Biochemist: What surface does this nanobody cover on its target, a RimJ/RimL family protein N-acetyltransferase?

The target sequence is: MADITLRLWSEDDLWLLHRANTAEMTAHLNGPESDAEVADRHARYLRYVETGEARMFVIRHGTQEVGSIGYWSVRWREQDAFETGWFVLPEAQGQGIAGRAVGLLRDDISSQGGDSRPLVAFPETDNPASNAVCRRAGLQLVGTITASFRGADLTMNEWVLDGYERRGS

The starting nanobody is: EVQLVESGGGLVQPGRSLTLSCAASGFKFDGYEEGWYRQAPGKQRELVAAINIMFISYADSVKGRFTISRDNAKNSIYLQMNSLRPEDTALYYCARLELETPPKPEIYWGQGTQVTVSS

Structural biologist: It covers strands, helices and loops where arginines lie among aromatic and aliphatic side chains. The structures and binding changes all come from computation, not measurement. Numbering runs sequentially along each chain, without an antibody scheme.

Biochemist: What does Ile56Glu do in the binder's CDR2?

Structural biologist: It is predicted to impair binding. Ile56 rests against target Arg44. Glutamate might seem a natural partner for arginine, but the mutant has no reliable pose, so any need for a nonpolar side chain is only an inference.

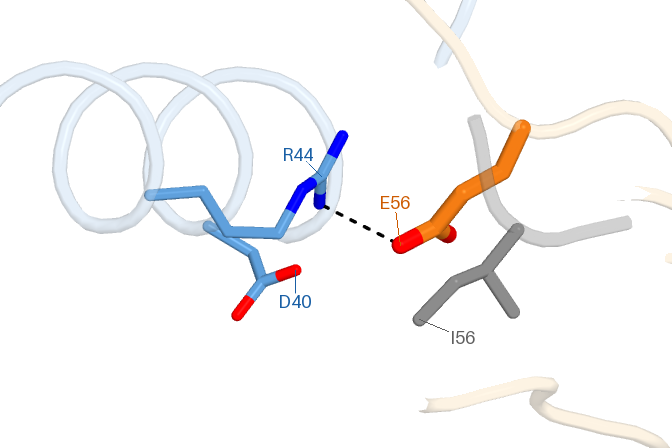
Ile56Glu beside target Asp40 and Arg44, with the old side chain gray, the new one orange and target residues blue. Each close-up shows one of several predicted models, with close polar atoms joined by dashes; a bond that most other predictions lack is treated as absent in the text.

Biochemist: And Glu33Gly, in CDR1?

Structural biologist: That mutant is predicted to bind worse. Glu33 lies against target Phe149, and glycine presumably gives up that contact, though the new arrangement is uncertain.

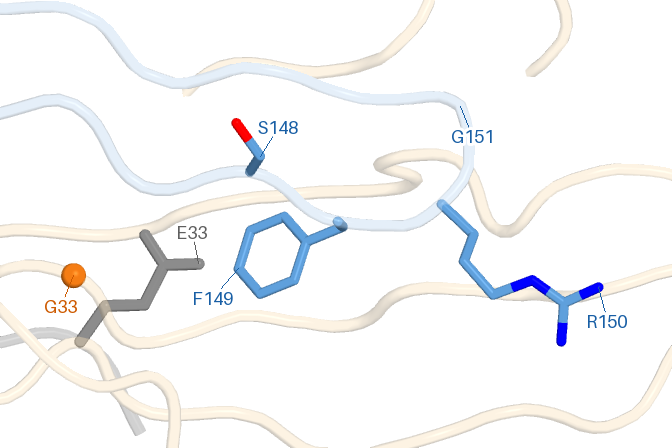
Glu33Gly with target Ser148, Phe149, Arg150 and Gly151.

Biochemist: How about Ser57Glu in CDR2?

Structural biologist: Worse binding is predicted. Ser57 touches target Arg150 and hydrogen-bonds to it. The longer glutamate may not fit there, but no dependable pose shows this.

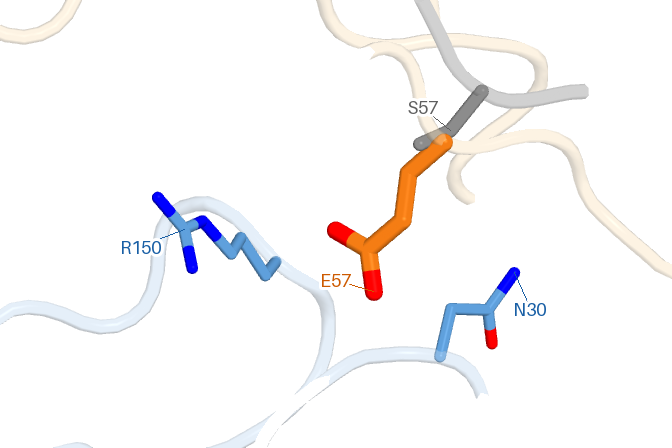
Ser57Glu with target Asn30 and Arg150.

Biochemist: What about Ile53Arg, in the same loop?

Structural biologist: It too is predicted to impair binding. Ile53 nestles against target Tyr48 and Trp72, with its backbone hydrogen-bonded to Arg44 and Tyr48. The mutant cannot be placed confidently, but a long, charged side chain plausibly suits this aromatic patch less well.

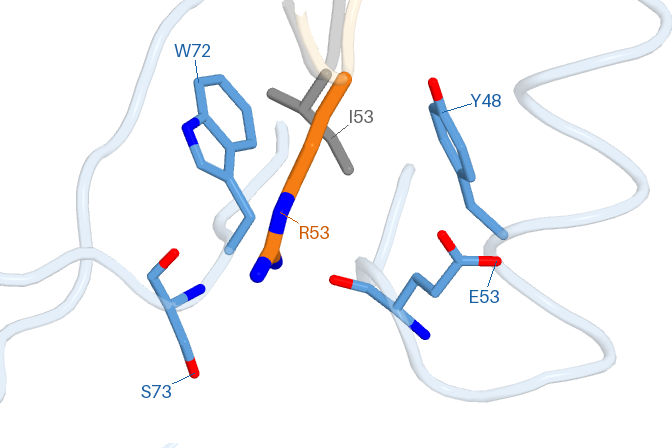
Ile53Arg laid onto the earlier pose, with target Tyr48, Glu53, Trp72 and Ser73.

Biochemist: In CDR3, what happens with Glu100Ala?

Structural biologist: It is predicted to improve binding, and replaces the start as the current lead. Glu100's salt bridge to target Arg75 goes, and alanine only grazes Ile145. Elsewhere, binder Tyr32 gains contact with target Ala147, and binder Met54 with target Met56, so the benefit may be indirect.

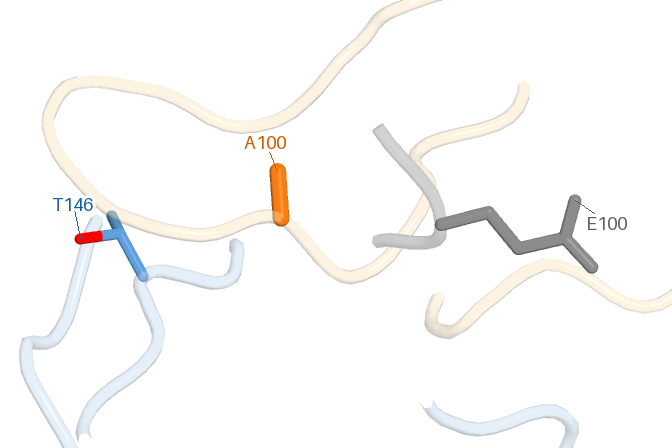
Glu100Ala near target Thr146, with the old binder laid onto the new pose.

Biochemist: What does Asn52Gly in CDR2 do to that lead?

Structural biologist: The mutant is predicted to bind far worse. Asn52 only brushes target Arg44, Tyr48 and Phe149, and the mutant's pose is unresolved, so contacts don't explain such a loss. Glycine may loosen the loop.

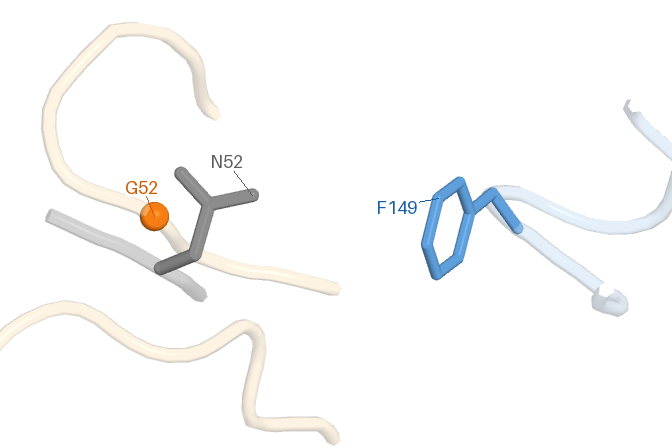
Asn52Gly with target Phe149.

Biochemist: And Ala100Val?

Structural biologist: Predicted binding is essentially unchanged, so alanine stays. Valine trades a faint contact with target Ile145 for faint ones with Arg77 and Glu78. Binder Tyr32, Glu33 and Leu97 lose interactions with the target's Ala147 to Arg150 stretch, apparently at little net cost.

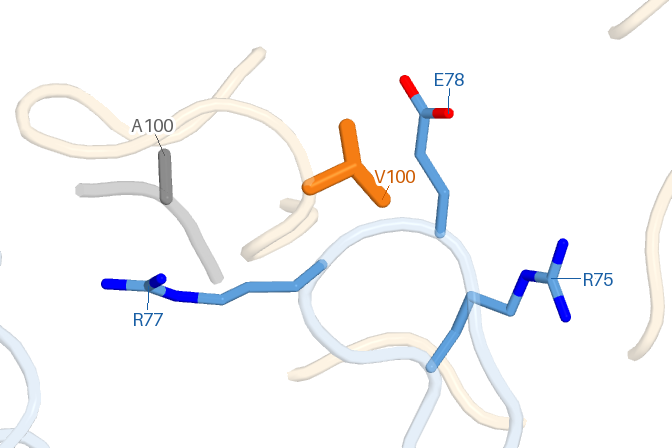
Ala100Val near target Arg75, Arg77 and Glu78, with the old binder laid onto the new pose.

Biochemist: What about Asp30Ser + Pro102Asn, in CDR1 and CDR3?

Structural biologist: Together they are predicted to improve binding, and both enter the current lead. Asp30 skims target Arg75, whereas serine has no stable contact. Pro102 skims target Thr144, and asparagine lightly reaches Arg77 and Glu158 as well.

Binder Phe29 now meets target Arg75, while binder Tyr32 leaves Ala147 to lie against Val74 and hydrogen-bond to Glu83. Binder Glu33 loses its hydrogen bond to the Arg150 backbone, and binder Leu97 leaves Ser148. This resettling may explain the gain, but neither substitution can be credited alone.

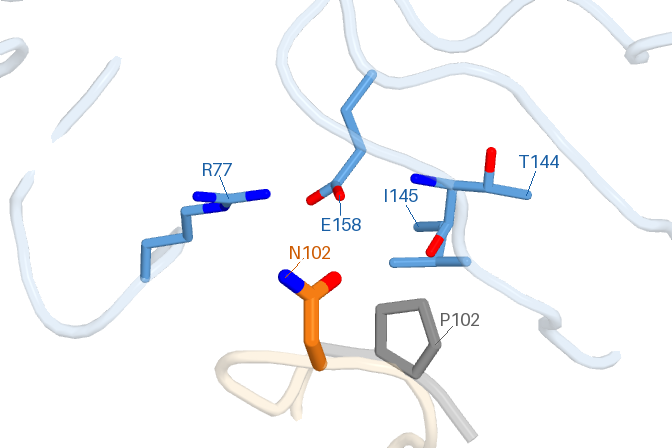
Pro102Asn near target Arg77, Thr144, Ile145 and Glu158, with the old binder laid onto the new pose.

Biochemist: And Phe29Asp + Phe55Val, in CDR1 and CDR2?

Structural biologist: That mutant is predicted to bind about as well as the current lead, and isn't kept. Asp29 retains the contact with target Arg75 and adds a salt bridge, while Val55 scarcely reaches target Leu29 and Arg41, where phenylalanine sits snugly. A gain and a loss may cancel.

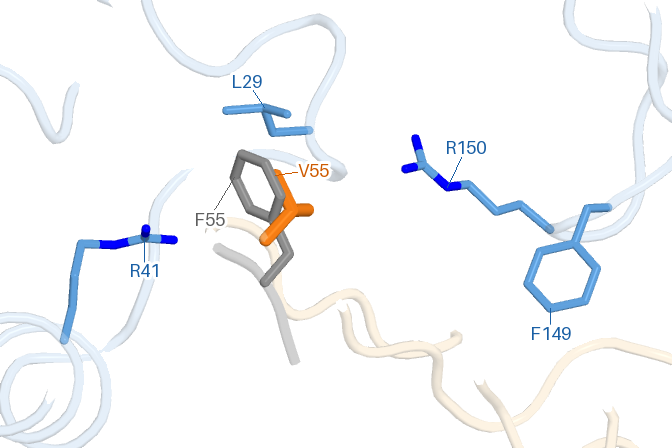
Phe55Val with target Leu29, Arg41, Phe149 and Arg150.

Biochemist: What does the reversion Ala100Glu do?

Structural biologist: It is predicted to improve binding, giving a new current lead. Ala100 has no persistent contact in this background. Glutamate forms a salt bridge with target Arg75, lies against Glu78, and makes backbone-to-backbone hydrogen bonds with Arg77 and Glu78. Those backbone bonds are absent at the start, so Asp30Ser + Pro102Asn may let the loop use glutamate differently.

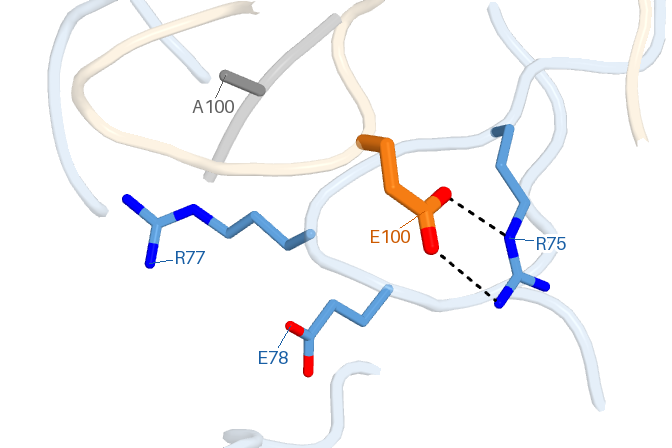
Ala100Glu with target Arg75, Arg77 and Glu78.

Biochemist: And Leu99Ile, next door?

Structural biologist: The prediction is roughly neutral, and leucine stays. Both isomers contact target Phe122 and Ile145. Isoleucine adds Phe149 but lacks the backbone hydrogen bond to Arg77, and binder Pro105 leaves Ile145, which looks like an even trade.

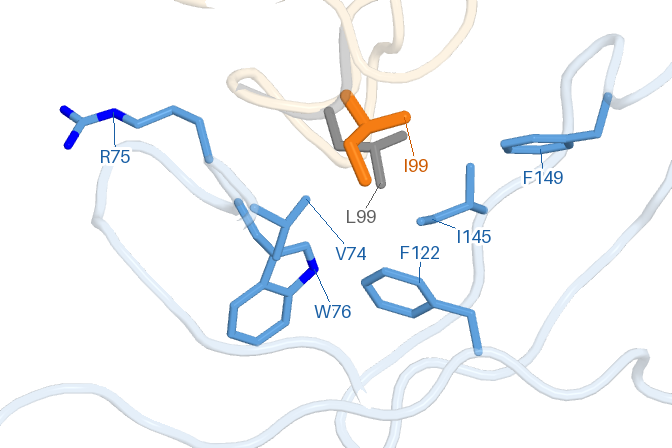
Leu99Ile with target residues including Trp76, Phe122, Ile145 and Phe149.

Biochemist: Back in CDR1, what about Glu33Lys?

Structural biologist: It is predicted to impair binding severely. In the current lead, Glu33 touches target Phe149 and forms a salt bridge with Arg150. Lysine instead pairs with target Glu124 and touches Leu154 in a shifted pose. Binder Met54 finds new partners, but Phe29, Tyr32 and framework Leu47 lose contacts. Repulsion from Arg150 may drive the move.

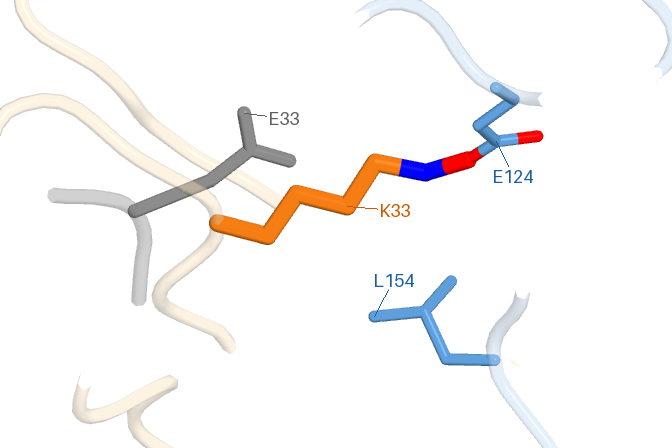
Glu33Lys near target Glu124 and Leu154, with the old binder laid onto the new pose.

Biochemist: How does Glu33Tyr fare?

Structural biologist: Far worse binding is predicted. Tyrosine contacts target Phe149 and Val74 but cannot form the salt bridge. The pose shifts, parting binder Phe29 from Arg75 and binder Tyr32 from Glu83 and Phe122. New contacts by binder Tyr32 and Ser57 apparently don't compensate.

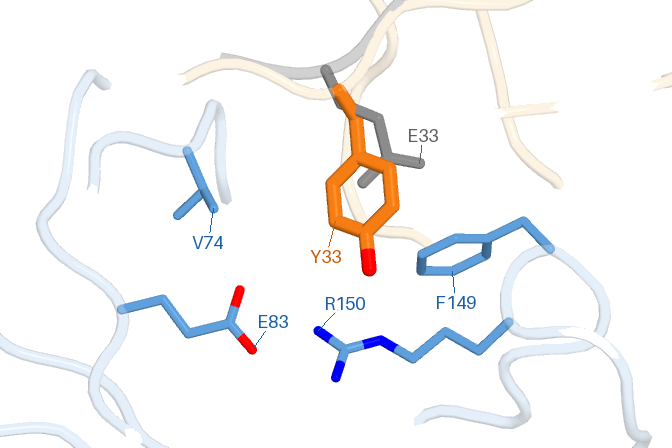
Glu33Tyr near target Val74, Glu83, Phe149 and Arg150, with the old binder laid onto the new pose.

Biochemist: And Glu33Asn?

Structural biologist: This mutant is also predicted to bind far worse, so Glu33 stays. Asparagine holds neither target Phe149 nor Arg150, and binder Phe29 and Tyr32 again lose contacts as the pose moves. Polarity alone seems insufficient; glutamate's reach and charge probably both matter.

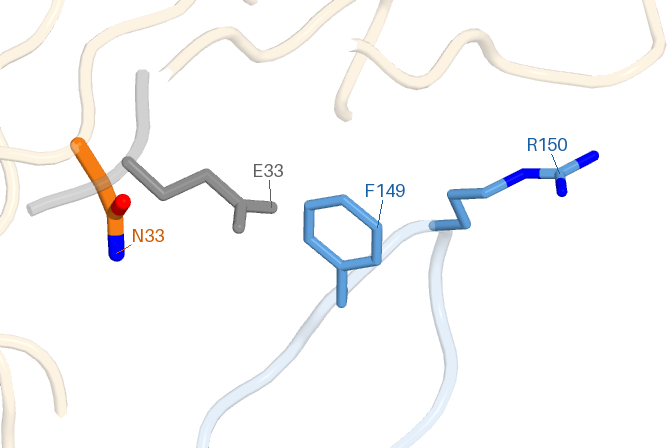
Glu33Asn with target Phe149 and Arg150.

Biochemist: What about Asn102Ala in CDR3?

Structural biologist: It is predicted to improve binding and joins the current lead. Asn102 lies against target Arg77 and hydrogen-bonds to Glu158, whereas alanine settles onto Ile145. A small nonpolar contact may be worth more here than a hydrogen bond that competes with water.

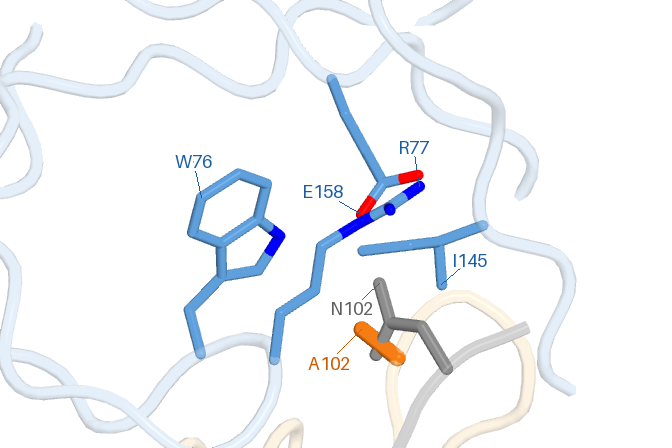
Asn102Ala with target Trp76, Arg77, Ile145 and Glu158.

Biochemist: Which design comes out best overall?

Structural biologist: The one differing from the start by Asp30Ser + Pro102Ala, which is predicted to bind far better than the start.

Its sequence is: EVQLVESGGGLVQPGRSLTLSCAASGFKFSGYEEGWYRQAPGKQRELVAAINIMFISYADSVKGRFTISRDNAKNSIYLQMNSLRPEDTALYYCARLELETAPKPEIYWGQGTQVTVSS

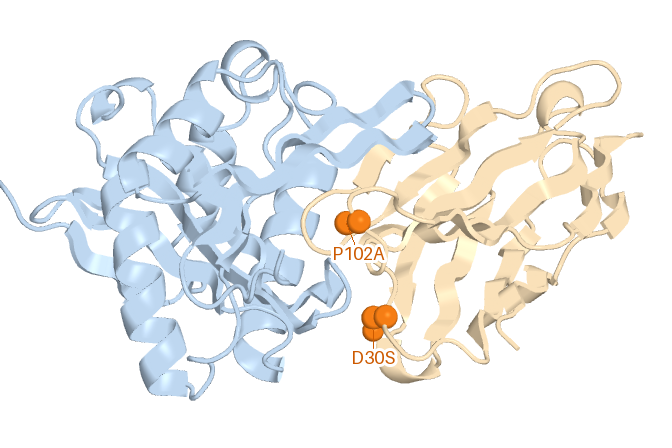
The whole final complex, with the target pale blue, the binder pale orange and side chains differing from the start as orange spheres.

Biochemist: So what does this target want from a binder?

Structural biologist: The predictions favor well-placed acids amid nonpolar packing. Binder Glu33, against target Phe149 and Arg150, is the clearest preference. Glu100 facing target Arg75 is favored only in some backgrounds.

In CDR2, the modelled interface uses hydrophobic Ile53 and Met54 around target Trp72, and Ile56 against Arg44. In CDR1, aromatic Tyr32 reaches target Val74, Glu83 and Phe122. In CDR3, the predictions accept leucine or isoleucine at 99 and favor small, nonpolar alanine at 102, both against target Ile145.

They disfavor glycine, lysine, tyrosine or asparagine at binder position 33, glycine at 52, arginine at 53, and glutamate at 56 or 57. A nearby target arginine is not reason enough to add an acid.